Substitutions in a minibinder against coiled-coil-helix-coiled-coil-helix domain-containing protein 7

The target is coiled-coil-helix-coiled-coil-helix domain-containing protein 7, from Endopterygota.

Target sequence: MPRNPNAERDNPCLKEQELSFKCLNKNNFDRDKCEVYFANYNNCKEFWNKVRSDRRAQGIVPYLPPVEERAEIKADYMKTKPKL

Starting binder sequence: SSKKEEEKEVKELFKLVNKLSAKSLKKMLKLLYEKGLADAMAVLQELYDYKDKGMSEKEVIEKYEELSEDQKESYVAMYRNYSKDIEKLIKKD

Computed backbone of the complex, before any changes:
Amino acid sequence: MPRNPNAERDNPCLKEQELSFKCLNKNNFDRDKCEVYFANYNNCKEFWNKVRSDRRAQGIVPYLPPVEERAEIKADYMKTKPKL
Amino acid sequence: SSKKEEEKEVKELFKLVNKLSAKSLKKMLKLLYEKGLADAMAVLQELYDYKDKGMSEKEVIEKYEELSEDQKESYVAMYRNYSKDIEKLIKKD
């Protein structure tokens, strides 16, 4: 599957998404066999959507943090704002 | 405006996805995967997940509005490029 050169910048859950697609391909596109991968991807999306929403409310742009800031921001959320 | 039309297209896409069987979803996902269309696969998977969760059109549009501009474009493109293919699969069901 070809990778969009901007995909990681725009999709903080790109790795989780790719893993879910690989699972589908290995399992004849049977979604039931890939529920763990879908759950992992969905959890990742929910986390970053919460981050995006908080930053929008605070007026911090860009709403989706740059790639290089994501690890620190995630660590901070796990320590101080465990909503997920 | 252009945004209002795009929201209408996304609502129509979700209506089509609601009519897809699991078997037809498999066929469409396989086609998109073989074509290397990861963005289209992501749109279809997300909308089918919303269908499985019983989400309303209002809830789906709320999720859509939170997406990046690139992700929103993928939803609109899925409708414009593949709505007829989805309709054909629905008719075969």
């Amino acid at each position: 599957m070809p990778r969009n050169p901007n995909a990681e910048r725009d999709n903080p859950c790109l790795k989780e998404q790719e893993l879910s697609f690989k699972c589908l391909n290995k399992n004849n596109f049977d979604r039931d066999k890939c529920e763990v991968y879908f759950a992992n991807y969905n959890n990742c999306k929910e986390f970053w959507n919460k981050v995006r929403s908080d930053r929008r409310a605070q007026g911090i742009v860009p709403y989706l943090p740059p790639v290089e800031e994501r690890a620190e921001i995630k660590a901070d959320y796990m320590k101080t704002k465990p909503k997920l | 405006s252009s945004k209002k039309e795009e929201e209408k297209e996304v609502k129509e896409l979700f209506k089509l996805v609601n009519k897809l069987s699991a078997k037809s979803l498999k066929k469409m996902l396989k086609l998109l995967y073989e074509k290397g269309l990861a963005d289209a696969m992501a749109v279809l998977q997300e909308l089918y997940d919303y269908k499985d969760k019983g989400m309303s059109e209002k809830e789906v549009i709320e999720k859509y509005e939170e997406l990046s501009e690139d992700q929103k474009e993928s939803y609109v493109a899925m409708y414009r490029n593949y709505s007829k293919d989805i309709e054909k699969l629905i008719k075969k069901d």

All structures and outcomes described here are computed predictions, and none comes from an experiment.

1. The starting binder is our first template, and the first mutant combines L29G with M41F. Binder L29, in helix 2, rests against target F29, and binder M41, in helix 3, against target F21. In the prediction, this variant looks like a far worse binder than the template, which stays. No reliable bound arrangement emerges. Glycine removes a hydrophobic contact and may loosen the helix, while a rigid phenylalanine may not fit where methionine does; either could be responsible.

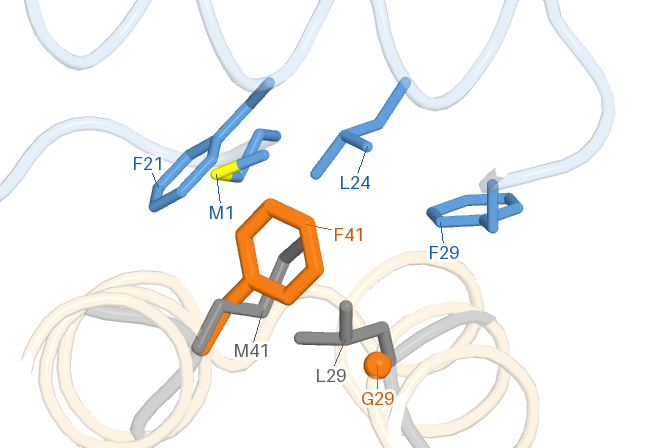
M41F and L29G laid onto the template's pose near target F21, L24 and F29, with old side chains gray, new ones orange and target residues blue. Here and below, any dashes link polar atoms that lie close in one sampled model; only those that persist from model to model count as bonds in the text.

2. Next come L37A and E46D. Binder L37 is a loop residue without a steady target contact, while E46 in helix 3 hydrogen-bonds to target Y41 and forms a salt bridge with target K45. With these substitutions, the modelled association seems to improve, and both enter the template. A37 likewise has no steady contact, and D46 keeps the salt bridge but loses the hydrogen bond. These contacts do not explain the gain, and neither substitution can be credited alone.

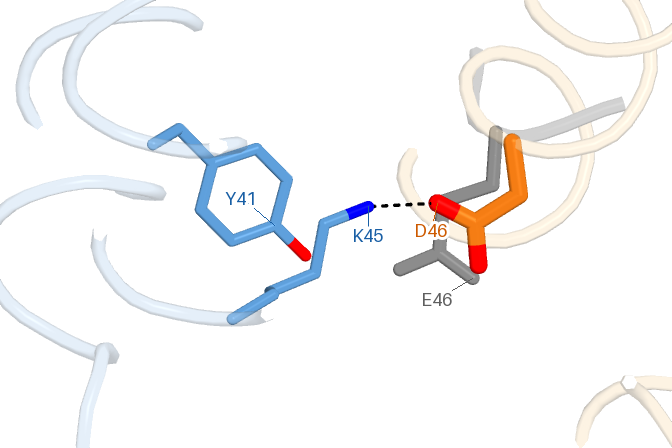
E46D with target Y41 and K45.

3. This mutant pairs L25E with A42Y. Binder L25, in helix 2, lies against target R31, and binder A42, in helix 3, only grazes target Q17, F21 and Y41. The variant is predicted to lose a great deal of affinity and is set aside. It cannot be placed on the target with confidence. Tyrosine may be too bulky for the space around alanine, although this pair cannot separate that effect from the new charge.

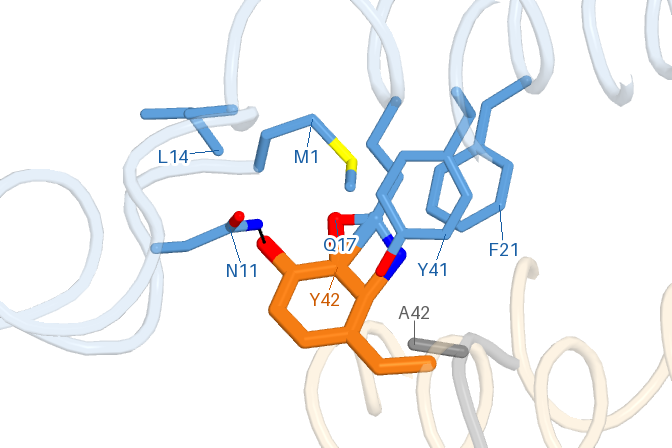
A42Y among target L14, Q17, F21 and Y41.

4. Y33K replaces a helix 2 tyrosine that lies across target F21, N25 and F29. The variant looks like a much poorer binder in the model, so Y33 stays. Again there is no trustworthy bound structure. The likely lesson is that the target's phenylalanines favor a broad aromatic partner, which a slender, charged lysine cannot imitate.

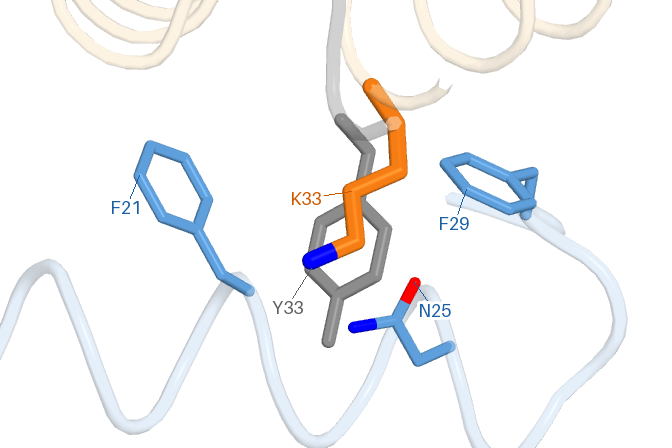
Y33K with target F21, N25 and F29.

5. A38V and Q45M both fall in helix 3. Binder A38 contacts target F21, while binder Q45 hydrogen-bonds to target R31 and packs against it and target F38. With this pair, the computed association appears to improve, and the mutant becomes the template. V38 touches target M1 as well as F21, M45 keeps the packing without the hydrogen bond, and binder D52 gains a salt bridge to target R31. Extra nonpolar contact plausibly helps, though we cannot say which substitution matters more.

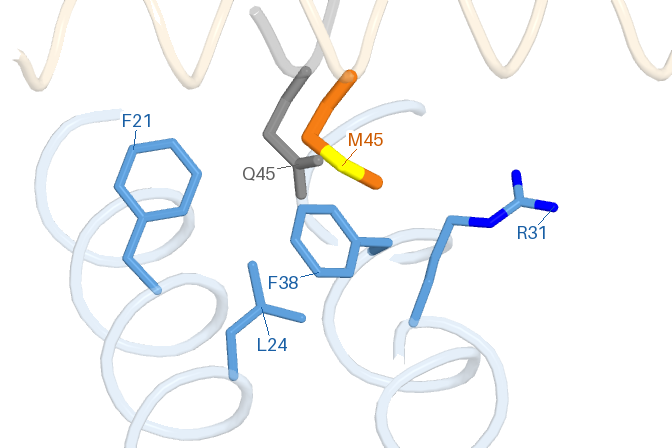
Q45M among target F21, L24, R31 and F38.

6. Y48L changes a helix 3 tyrosine that leans on target R31. The variant is expected to gain affinity, and L48 is carried forward. Leucine still meets that arginine. Binder L29 now reaches it too, and binder D49 gains packing and a hydrogen bond with target N42, while binder V38 leaves target F21 and binder M45 leaves target R31. The smaller side chain may let its neighbors settle more comfortably around the arginine.

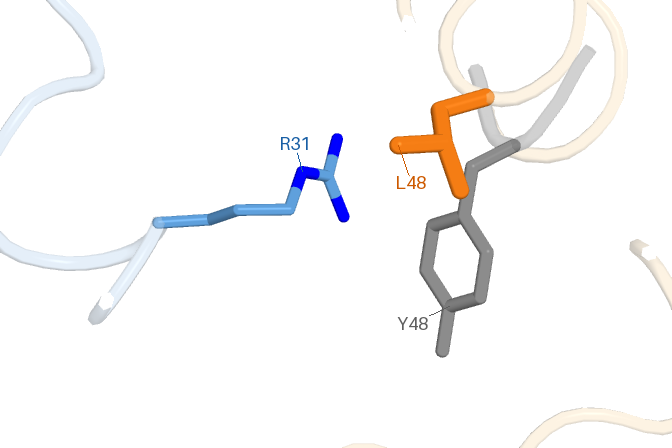
Y48L beside target R31.

7. Now consider D46Q with Q71W. Binder D46 holds the salt bridge to target K45, and binder Q71, in helix 5, brushes target N49 and R52. As modelled, the variant looks like a far worse binder, and the template stands. Q46 only skims target N42, while W71 presses against target N42, K45 and E46. The binder shifts, bringing its V38 onto target Q17, F21 and Y41 and separating its D49 from target N42. The lost charge pair, the bulky tryptophan or both may be to blame.

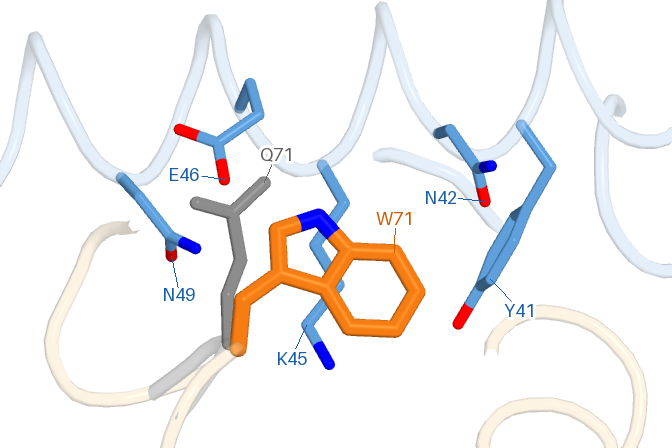
Q71W near target N42, K45 and E46, with the old binder laid onto the new pose.

8. A42L and D49Y enlarge two helix 3 residues. Binder A42 lightly touches target Q17, F21 and Y41; binder D49 hydrogen-bonds to target N42 and sits near the like charge of target E46. With these substitutions, the predicted association deteriorates sharply, and neither is kept. L42 packs against the residues that alanine grazed, and Y49 contacts target N42 and hydrogen-bonds to target N43, but binder Y33 loses target F21. Added bulk at either site may disturb the existing fit, so new contacts need not mean a better design.

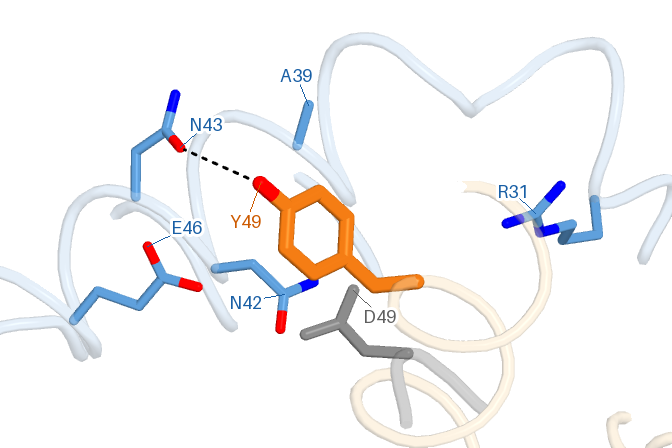
D49Y with target N42, N43 and E46.

9. Q71E puts a charge on the helix 5 position that brushes target N49 and R52. The variant is predicted to keep roughly the affinity of the template, which retains Q71. E71 does form a salt bridge with target R52. At the edge of an interface, water competes for both charges, which may leave little net benefit.

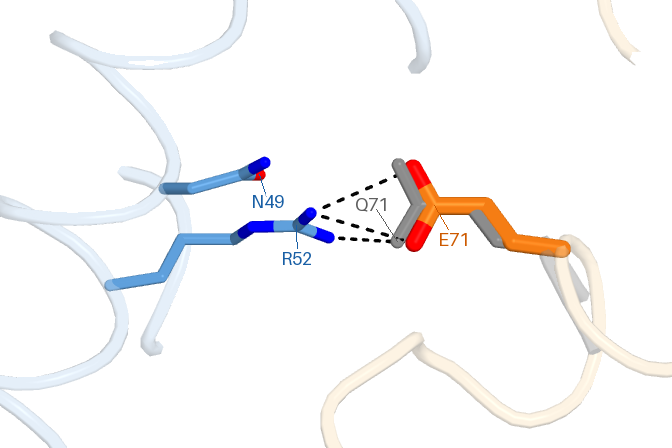
Q71E with target N49 and R52.

10. K26Q alters a helix 2 lysine lying against target F29 and D30. In the prediction, it looks like neither a better nor a worse binder, and the template is unchanged. Q26 still contacts target F29 and hydrogen-bonds to the backbone of target N28. That bond may offset the lost packing, and the positive charge appears dispensable.

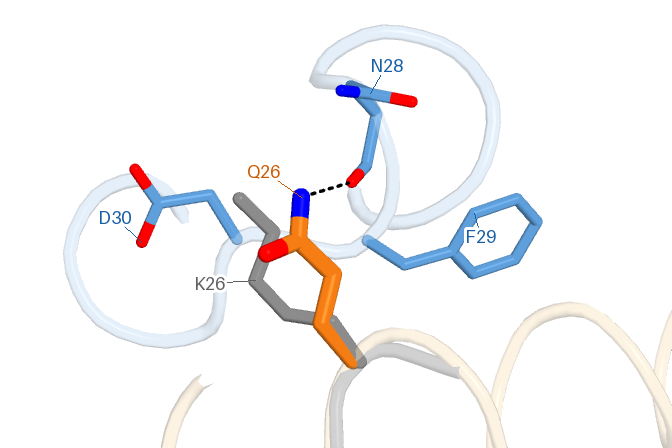
K26Q with target N28, F29 and D30.

11. E66Q neutralizes a helix 4 glutamate that has a backbone hydrogen bond with target R56. With E66Q, the modelled association seems to hold, and the template keeps E66. Q66 makes only glancing contact with target R52 and R56, which suggests that the hydrogen bond contributes little.

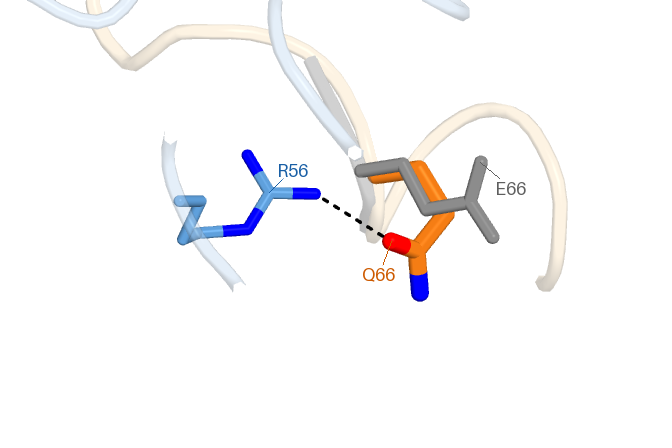
E66Q beside target R56.

12. K30I replaces another helix 2 lysine that rests on target F29. The variant is expected to lose affinity and is dropped. I30 still touches that ring, but binder K26 no longer does. A short, branched isoleucine may share the ring with its neighbor less readily than a flexible lysine, despite being more hydrophobic.

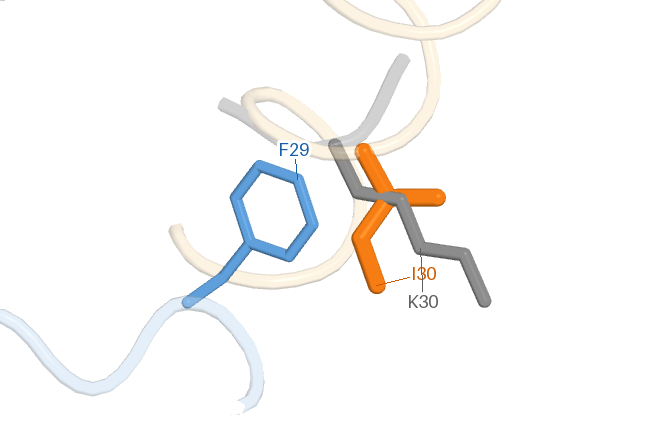
K30I beside target F29.

13. D52L changes the helix 3 aspartate that forms a salt bridge with target R31. The variant looks like a worse binder in the model, so D52 remains. L52 packs against the arginine, while binder L29 loses target L24 and R31. Binder V38 and M45 regain earlier contacts, but nonpolar packing apparently does not make up for the charge pair.

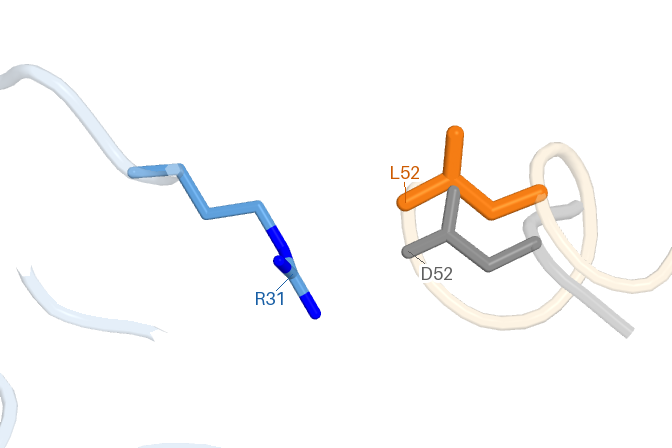
D52L beside target R31.

14. D46N swaps the aspartate paired with target K45 for a neutral residue of nearly the same shape. With D46N, the computed association seems to weaken, and the template stays. N46 hydrogen-bonds to the same lysine, and no other contact changes. This clean comparison suggests that the negative charge itself matters.

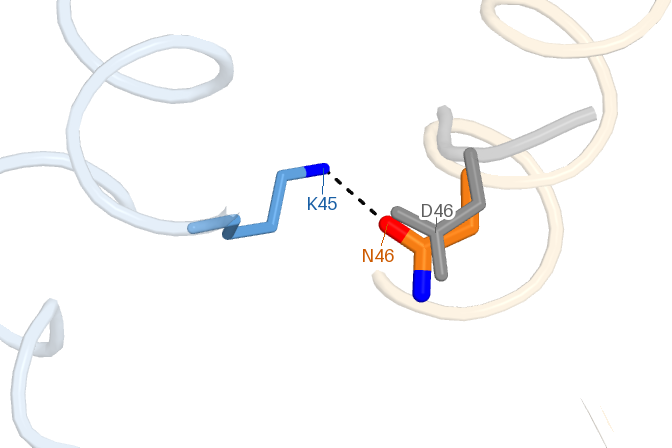
D46N beside target K45.

15. L48F returns an aromatic ring to the helix 3 position where leucine meets target R31. The variant is predicted to lose affinity, and L48 is retained. F48 still contacts the arginine, but binder L29 loses target L24 and R31, and binder Y33 loses target F21. Binder V38 and M45 recover the contacts they had with tyrosine at this position. Since both aromatic residues trail leucine, a ring here probably crowds the neighboring packing.

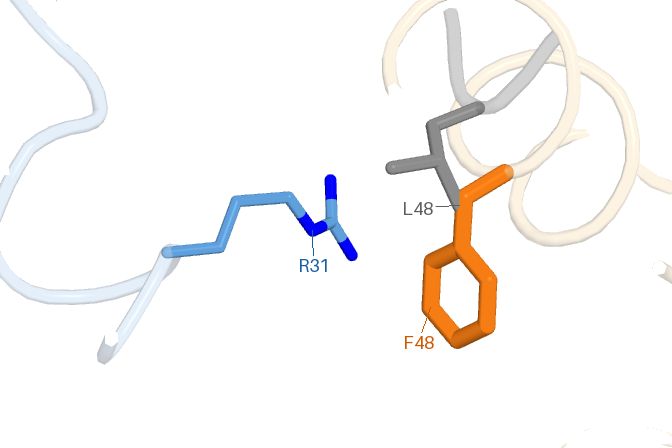
L48F beside target R31.

16. This mutant combines Y33K with D49E. Binder Y33 spans target F21, N25 and F29, and binder D49 hydrogen-bonds to target N42. The modelled variant looks like a much worse binder and is discarded. K33 touches target N25 and F29 but misses F21; E49 forms a salt bridge with target K45 yet remains near target E46. The binder shifts, and its L29 leaves target L24 and R31. Mutant 4 makes the lost tyrosine the likely cause, leaving the effect of D49E unresolved.

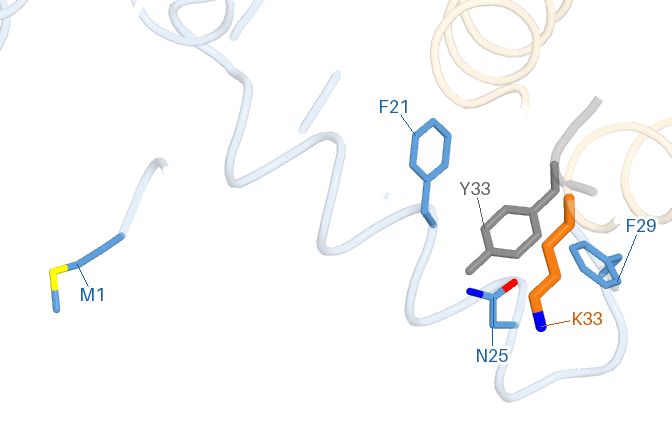
Y33K with target M1, F21, N25 and F29.

17. L67P alters a binder loop residue in faint contact with target N49 and R52. With L67P, the predicted association seems to deteriorate, so leucine stays. P67 has no steady target contact. So small a change in contacts hardly explains the result; proline may instead constrain the loop unfavorably.

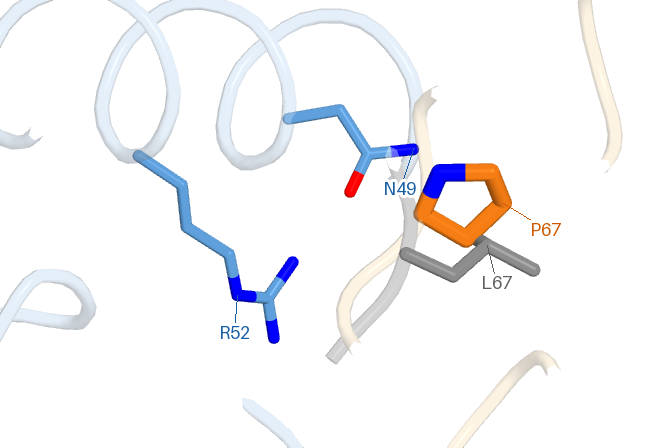
L67P with target N49 and R52.

18. L25E now appears alone, replacing the helix 2 leucine that lies against target R31. The variant is predicted to gain affinity and becomes the template. E25 forms a salt bridge with the arginine, binder M41 reaches target F29, and binder M45 takes over target L24 from binder L29. The new pairing and packing seem to outweigh the loss of binder D49's contact with target N42 and the approach of binder D70 to target D10. This points to A42Y as the trouble in mutant 3, although that template was different.

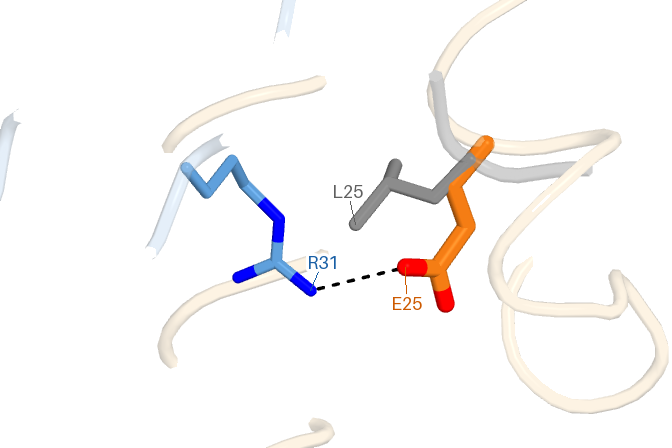
L25E beside target R31.

19. K30V is paired with M41A. Binder K30 rests on target F29, and binder M41 bridges target F21 and F29. In the prediction, this variant looks like a far worse binder, and neither substitution is kept. V30 still touches target F29, whereas A41 retains only target F21, and binder K26 trades target D30 for a hydrogen bond to the backbone of target N28. Shortening methionine probably leaves a gap, and branched valine may be a poor fit, as isoleucine was; their shares cannot be separated.

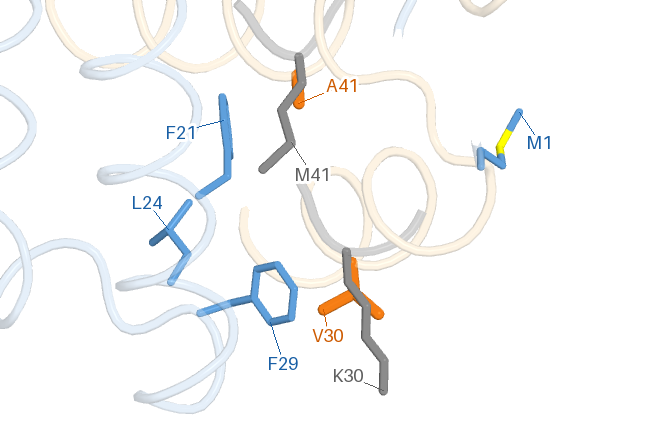
M41A and K30V with target F21, L24 and F29.

The best design overall is mutant 18, which carries L25E, L37A, A38V, Q45M, E46D and Y48L. It is predicted to bind far better than the starting binder, and its interface is modelled with confidence.

Final binder sequence: SSKKEEEKEVKELFKLVNKLSAKSEKKMLKLLYEKGAVDAMAVLMDLLDYKDKGMSEKEVIEKYEELSEDQKESYVAMYRNYSKDIEKLIKKD

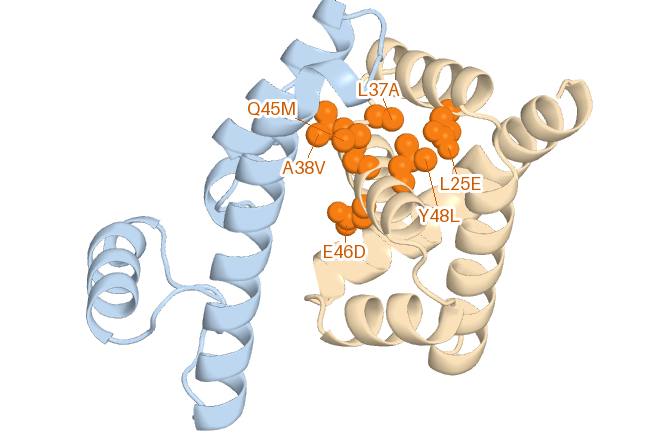
The whole final complex, with the target pale blue, the binder pale orange and the side chains that differ from the start shown as orange spheres.

The predictions favor a binder whose helices 2 and 3 cover the nonpolar surface formed by target F21, L24, F29 and F38. On the binder, this means an aromatic tyrosine at 33, leucine at 29, flexible methionines at 41 and 45, and a long, unbranched side chain at 30. The evidence for 29, 41 and 45 comes only from paired substitutions. Around this patch, the predictions favor acidic partners for the target's basic residues: binder E25 and D52 for target R31, and binder D46 for target K45. Binder position 48, also beside target R31, does better with leucine than with an aromatic ring.

The changes to avoid in the binder are removing the charge at 46 or 52, replacing Y33 with lysine, branching at 30 and proline at 67. Large residues at 42, 49 and 71 are also suspect, though each appears only alongside another substitution. Polar exchanges at 26, 66 and 71 make little predicted difference, even when they add a hydrogen bond or salt bridge.